# Substitutions in a nanobody against the DnaJ J domain

The target was the J domain of the chaperone protein DnaJ from Acholeplasma laidlawii.

Target sequence: DYYDVLGISKSASQDEIKKAYRSLAKKYHPDVSKEKDAETKFKEVQEAYDVLNDSNKKAQYDRFG

Starting nanobody, numbered sequentially along its chain: QVQLQESGGGLVQAGGSLRLSCKASGIILSNFLVTWYRQAPGKERELVALISRAGLTSTVDSVKGRFTISRDNVQNTVYLEMNNLKPEDTAVYYCNAFSYLRGAEYWGQGTQVTVSS

Co-folded model of the target and the binder:
């Protein structure tokens, strides 16, 4: 799920979500990582953040998955 | 049937500009993370720029300040605006739509960009 993608708890604060996003987006950035699956992880991290950083989308995700 | 159709490629002199388009049918692009890739002859395909569902953009350093990705939700289209083109930008450019949650990934057929010196 999106919390697993960001490596955080479902109870994570918005600050924790933002910090996890920044760390992972930097780690998997195409200019930084040469690992085979880094591109896919970079995209997954972006998608998770799009949902979890928006309070309405997060609430909807938490309720319906 | 999902289709991503790239257009706007062609031959351009170094220093010139092109705007690539990726128009989708069968999906709503704003529900996907959209990425431009490129592949030069004899090289591996590389990510160039992406736009997230929320409109966050990212580019690789080699095109930073020269390429801009944007989205028009009404036209169901994502653009790559390429300025100050260099011969090393010569490649086939591909559009990619990705969703982790949906378990879906779609590719376009590609559009050729050739930058002459």
């Amino acid at each position: 799920d999106y919390y697993d993608v960001l490596g955080i708890s479902k109870s994570a604060s918005q600050d924790e979500i933002k910090k996890a996003y920044r760390s992972l987006a930097k780690k998997y950035h195409p200019d930084v990582s040469k690992e085979k699956d880094a591109e896919t992880k970079f995209k997954e991290v972006q998608e998770a953040y799009d949902v979890l950083n928006d309070s309405n989308k997060k609430a909807q995700y938490d309720r319906f998955g | 049937q999902v289709q991503l159709q790239e257009s706007g490629g062609g031959l351009v002199q170094a220093g010139g500009s092109l705007r690539l388009s990726c128009k989708a049918s069968g999906i709503i692009l704003s529900n996907f993370l959209v990425t431009w890739y490129r592949q030069a002859p004899g090289k591996e395909r590389e990510l160039v720029a992406l736009i997230s569902r929320a409109g966050l953009t990212s580019t690789v350093d080699s095109v930073k300040g020269r390429f801009t990705i944007s989205r028009d939700n009404v036209q169901n289209t994502v653009y790559l605006e390429m300025n100050n083109l260099k011969p090393e930008d010569t490649a086939v450019y591909y559009c990619n739509a990705f969703s982790y949650l949906r378990g879906a990934e779609y590719w376009g057929q590609g559009t050729q960009v050739t930058v002459s010196s």

All structures and effects on binding described here were computed rather than measured, and are at best plausible estimates.

## S99->P and L101->Y

This pair of CDR3 substitutions ranked far worse than the starting design. Binder S99 had only grazed target E47, while binder L101 had rested against target Y2 and made a backbone hydrogen bond to E47. The mutant could not be placed reliably on the target. Proline may have distorted the loop, but its effect could not be separated from that of the tyrosine.

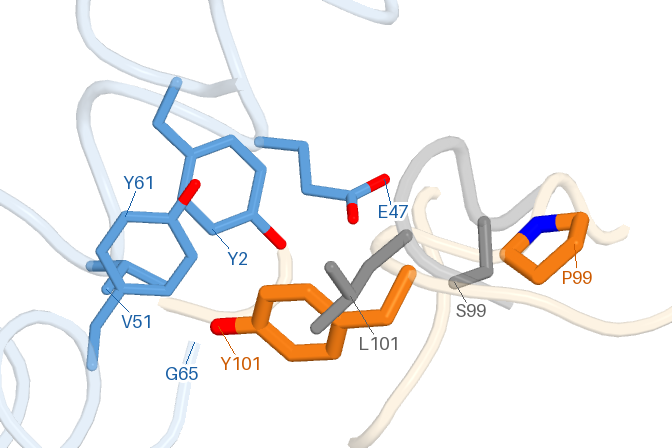
L101->Y and S99->P are laid onto the earlier pose near target Y2 and E47, with old side chains in gray, new ones in orange and target residues in blue. Dashes in these pictures mark polar contacts in a single prediction; the text follows the consensus of the predictions, so the two can differ.

## T35->V, L50->I, S52->K and S99->M

Together, these substitutions were predicted to be very harmful. In CDR2, L50 had packed against target F42, and S52 had hydrogen-bonded to target D50. Binder T35 in CDR1 and S99 in CDR3 had made only marginal contact. Lysine might seem a natural partner for an aspartate, but it needs much more room than serine. With no dependable bound structure, crowding remained only one possible cause.

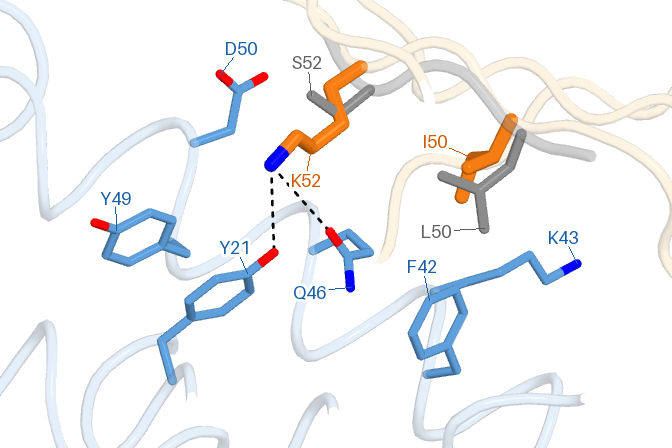
S52->K and L50->I are shown with target F42, Q46 and D50.

## Y100->L

Leucine at this CDR3 position was computed to be unfavorable. The tyrosine had lain against target Y2, V5 and E44, with its backbone hydrogen-bonded to target E47. Leucine kept most of this but no longer reached V5. Binder L101 also lost target Y2, and binder A54 lost its backbone bond to target D50, suggesting that the smaller side chain altered the fit beyond its own site.

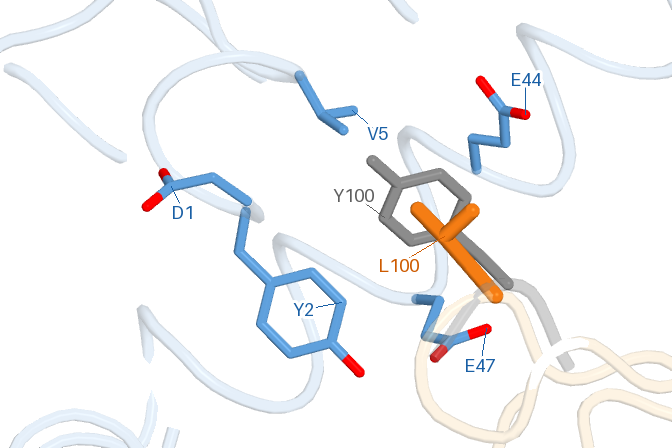
Y100->L is shown with target Y2, V5, E44 and E47.

## F98->D

The mutant ranked far below the starting design and had no reliable binding orientation. F98 in CDR3 had packed against target K43 and E44. Although charged at their tips, these residues have hydrocarbon stems on which a ring can rest. Aspartate probably gave up that packing while bringing a negative charge close to E44.

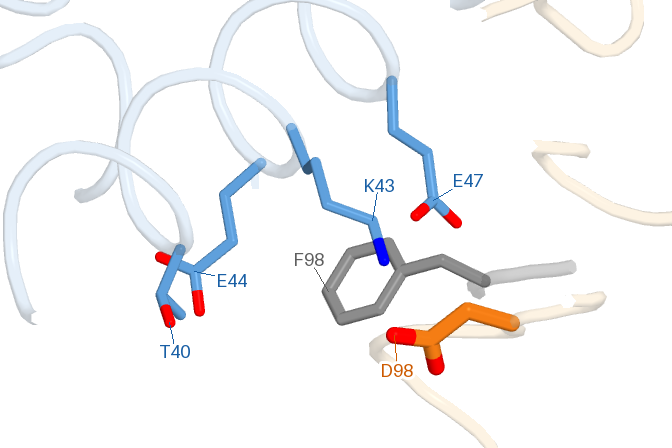
F98->D is shown beside target T40, K43 and E44.

## L33->V, A54->G, L56->I and L101->T

This set was predicted to be harmless but no real improvement, so the starting design remained the current lead. In CDR1, V33 kept target K43 and exchanged Q46 for E47. In CDR2, G54 retained the backbone bond to target D50 but lost the packing there, and I56 still met target Y49. Binder T101 preserved the leucine's contacts and added a hydrogen bond to target E47. Small gains and losses may have cancelled.

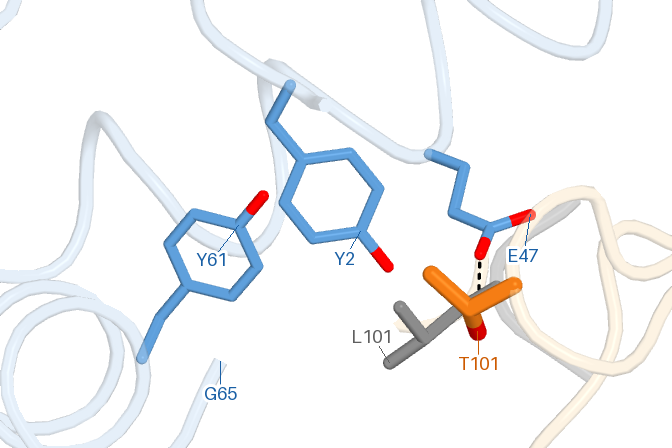
L101->T is shown with target Y2 and E47.

## R53->I and L56->M

These CDR2 substitutions ranked better, and the mutant became the current lead. Binder R53 had contributed a backbone hydrogen bond to target D50, which isoleucine kept while adding packing against target E47. Methionine took over the leucine's contact with target Y49, and binder S58 lost its packing on target F42. Because the substitutions came together, neither could be given the credit.

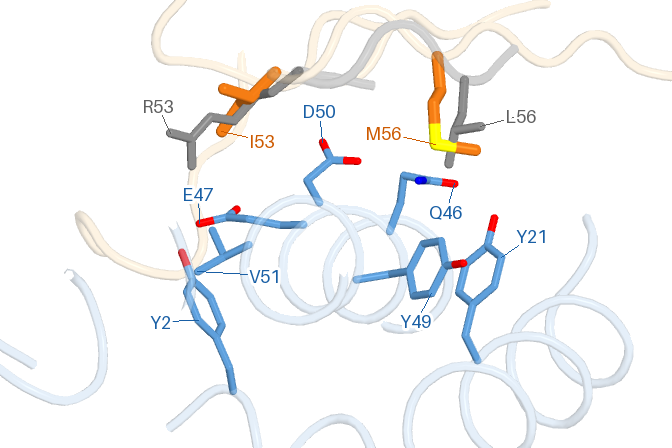
R53->I and L56->M are shown with target E47, Y49 and D50.

## M56->E

Glutamate at this CDR2 position was predicted to be harmful. Methionine had leaned on target Y49, whereas glutamate found no lasting partner. Leucine, isoleucine and methionine had all reached that ring, which suggested that the site suited a nonpolar side chain better than a carboxylate that prefers water.

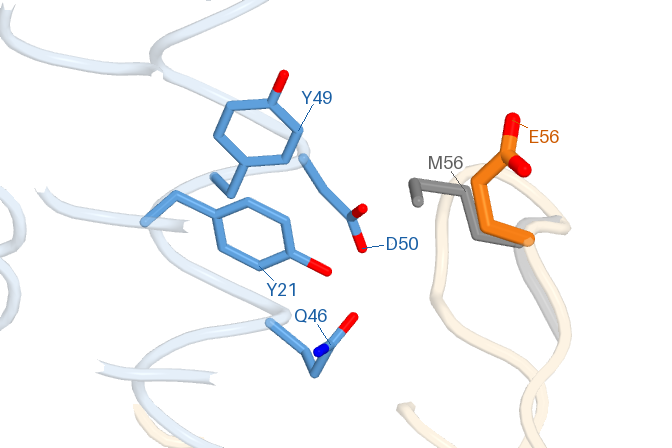
M56->E is shown near target Y21, Y49 and D50.

## F98->R and Y100->W

The double substitution was computed to be strongly unfavorable. In the current lead, these CDR3 residues covered a broad patch: F98 lay on target T40, K43 and E44, while Y100 lay on target D1, Y2, V5 and E44 and hydrogen-bonded to the backbone of D1. No trustworthy complex emerged for the mutant. Either the charge of arginine or the bulk of tryptophan could have disrupted the fit.

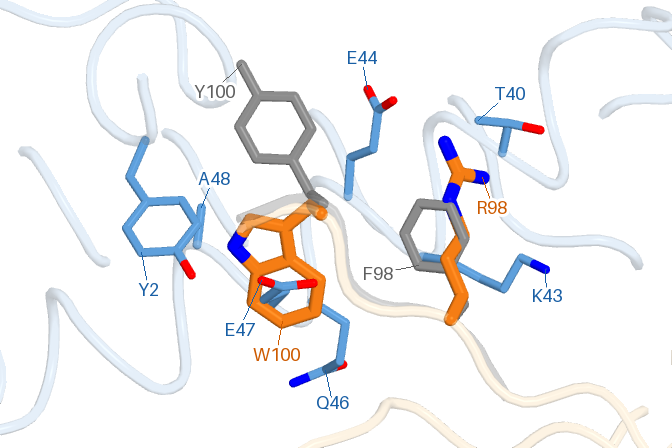
Y100->W and F98->R are laid onto the earlier pose beside target Y2, T40, K43 and E44.

## L33->H, A54->N, T59->S and Y100->H

This mutant ranked far worse than the current lead, and its position on the target was uncertain. Binder L33 had packed against target K43 and Q46, binder A54 against target D50, and binder Y100 against the patch around target Y2. T59 in CDR2 had scarcely reached target H29. Making several packing residues more polar at once was a plausible cause, though no single substitution could be blamed.

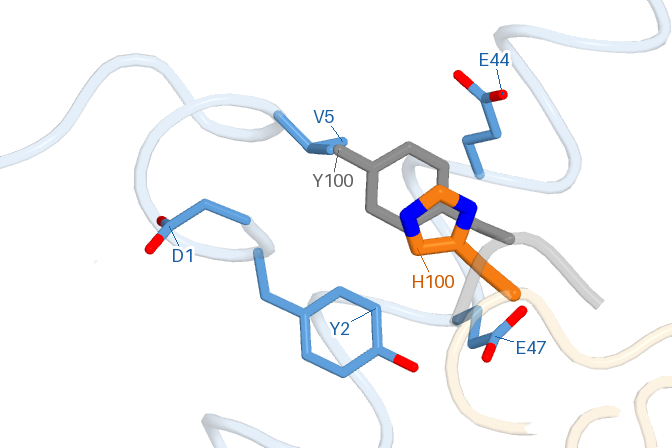
Y100->H is shown with target D1, Y2, V5 and E44.

## L33->A and Y100->K

These substitutions were predicted to be very harmful. Alanine lost the leucine's hold on target K43 and Q46. Lysine formed a salt bridge with target E44 and kept V5 and the backbone bond to E47, but gave up target D1 and Y2. Binder L101 also lost Y2, while binder S99 gained a hydrogen bond to E47. The new polar interactions apparently did not repay the lost packing, as often happens at exposed sites where water competes for them.

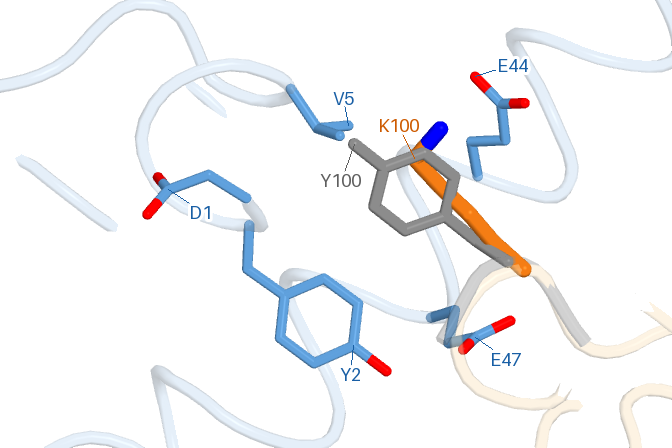
Y100->K is shown with target Y2, V5, E44 and E47.

## I53->A

Shortening this CDR2 side chain was computed to be favorable, and A53 joined M56 in the current lead. Alanine lost the isoleucine's packing against target E47 but kept the backbone hydrogen bond to target D50. The contacts did not explain the gain, although they suggested that the extra packing had been dispensable.

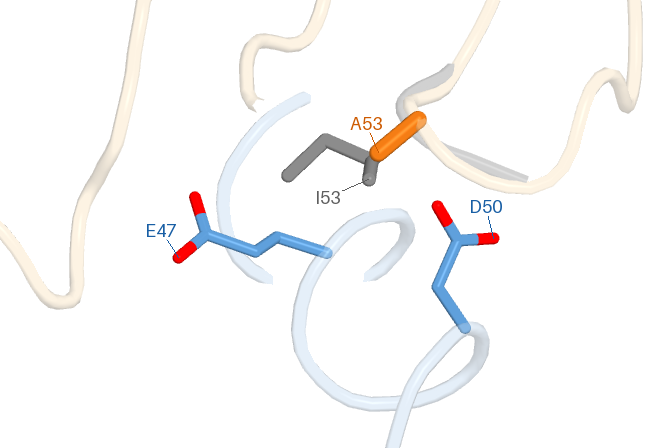
I53->A is shown with target E47 and D50.

## L101->G

The glycine mutant ranked worse. The backbone bond from this CDR3 position to target E47 survived, but packing against target Y2 disappeared with the side chain. Elsewhere, binder S58 gained a hydrogen bond to target H29 and contact with F42. The lost packing, or the greater flexibility of a glycine-containing loop, may have outweighed those gains.

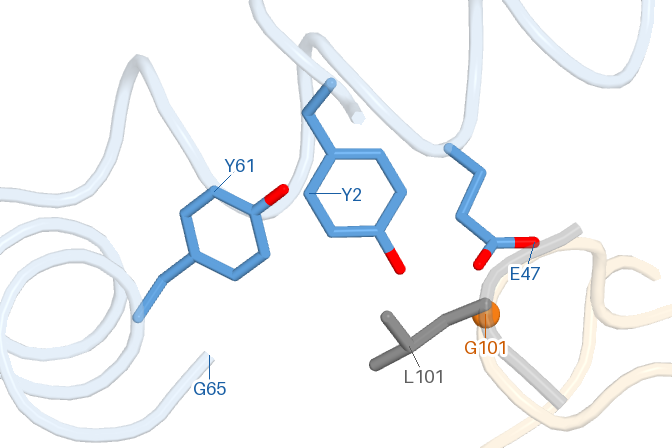
L101->G is shown near target Y2, E47 and Y61.

## F98->I and Y100->D

Replacing both CDR3 rings was computed to be highly unfavorable. The mutant had no convincing bound arrangement, whereas the original pair had spanned the target from T40 and K43 to Y2 and V5. Isoleucine lacks a flat packing face, and aspartate may have been repelled by target E44 and E47. Their separate effects were unknown.

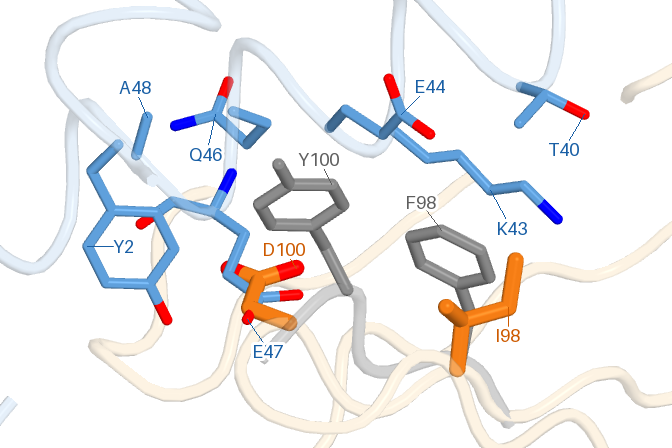
Y100->D and F98->I are laid onto the earlier pose near target Y2, K43, E44 and E47.

## L33->V, V34->T, S58->D and Y100->L

This combination was predicted to be helpful, and all four substitutions entered the current lead. In CDR2, S58 had only brushed target H29 and F42, whereas aspartate hydrogen-bonded to the histidine and packed against the phenylalanine. In CDR1, V33 kept target K43 and traded Q46 for E47, while position 34 made no persistent contact before or after. Binder L50 picked up target Q46.

In CDR3, L100 lost the tyrosine's contacts with target D1 and V5, and binder L101 lost target Y2. Because Y100->L alone had been unfavorable in the starting design, the other substitutions may have compensated for it. Binder D58 was a reasonable candidate, since a carboxylate is a good hydrogen-bond acceptor for histidine, but no mutant isolated it.

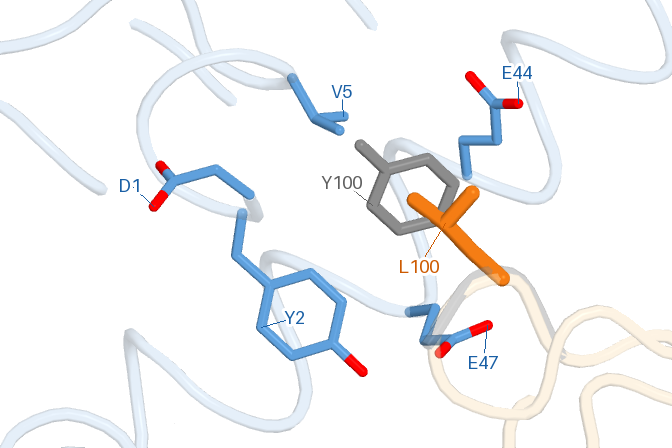
Y100->L is shown with target D1, Y2, V5, E44 and E47.

## V33->I, M56->I, F98->Y and L100->F

Against the current lead, this mutant ranked worse. Binder I33 added target Q46, and binder I56 kept target Y49 but exchanged Y21 for Q46. In CDR3, Y98 gained a hydrogen bond to target E44 but lost T40, while F100 reached target V5 and L101 regained target Y2. Binder S52 replaced L50 against target Q46, and the salt bridge from binder E105 to target K43 disappeared. The losses may have mattered more than the new contacts, but the cause was unresolved.

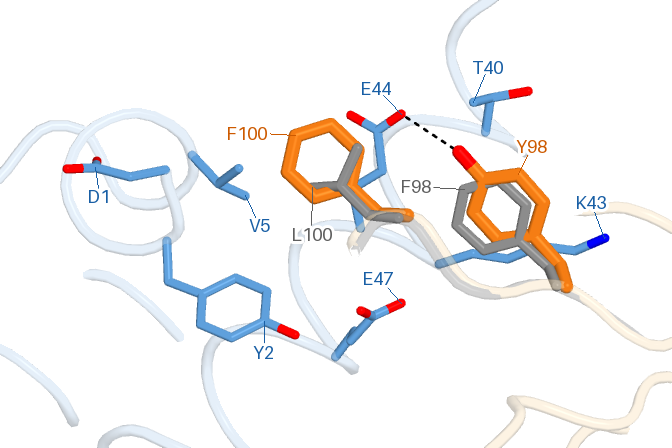
L100->F and F98->Y are shown with target Y2, V5, T40, K43 and E44.

## T35->S and D58->E

The pair was computed to be unfavorable and was not kept. Position 35 in CDR1 made only glancing contact with target K43 in either form. In CDR2, E58 still packed against target F42, now joined by binder L47, but lost the hydrogen bond to target H29. Glutamate carries the same charge as aspartate on a longer chain, so it may have misplaced the carboxylate, although a role for T35->S could not be excluded.

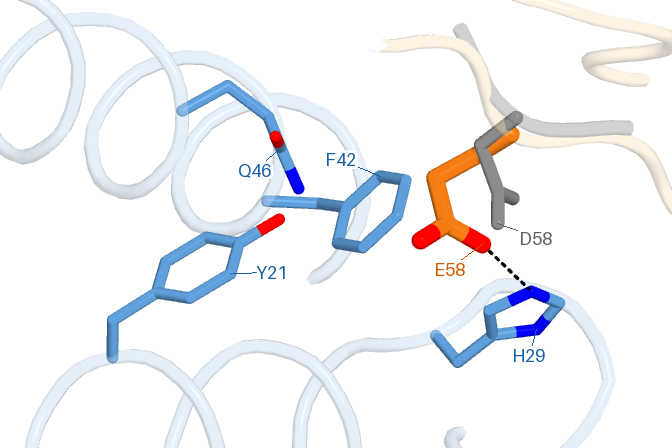
D58->E is shown with target H29 and F42.

## The resulting design

The best design carried L33->V, V34->T, R53->A, L56->M, S58->D and Y100->L. It ranked far better than the starting nanobody, and its interface was predicted with confidence.

Final sequence: QVQLQESGGGLVQAGGSLRLSCKASGIILSNFVTTWYRQAPGKERELVALISAAGMTDTVDSVKGRFTISRDNVQNTVYLEMNNLKPEDTAVYYCNAFSLLRGAEYWGQGTQVTVSS

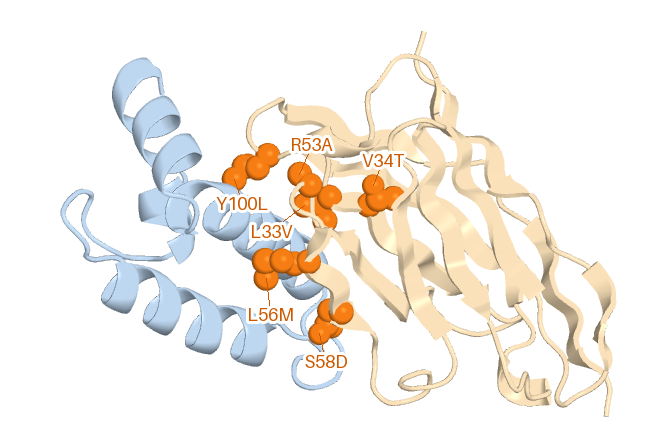
The whole final complex is shown with the target in pale blue, the binder in pale orange and the side chains that differ from the start as orange spheres.

## What the predictions favored against this target

The modelled interface centered on the target helix running from E39 to D50. Target K43 was held by hydrogen bonds from binder Y37 and N96, a salt bridge from E105, and packing from V33 and F98. Binder framework residues L47, V60 and D61 met the target loop at P30 and D31. Of these binder positions, only 33 and 98 were varied.

In CDR1 and CDR3, the predictions favored valine or leucine at 33, phenylalanine at 98, and tyrosine or, in a suitable combination, leucine at 100. The backbones of binder residues 100 and 101 bonded to target E47, and leucine was preferred to glycine at 101.

In CDR2, they favored small residues at 52 to 54 that hydrogen-bonded to target D50, with alanine preferred to isoleucine at 53. Binder position 56 suited a nonpolar side chain such as methionine against target Y49 and Y21, and the best combination placed aspartate at 58 beside target H29.

The predictions argued against charged residues at binder positions 56, 98 and 100, and against glycine at 101. Lysine at 52, glutamate at 58 and replacements of S99 also appeared only in poorer mutants, although these, like the charges at 100, were never tested alone. Even on this highly charged helix, preserving nonpolar packing and well-placed hydrogen bonds was generally predicted to serve a binder better than trading them for charge.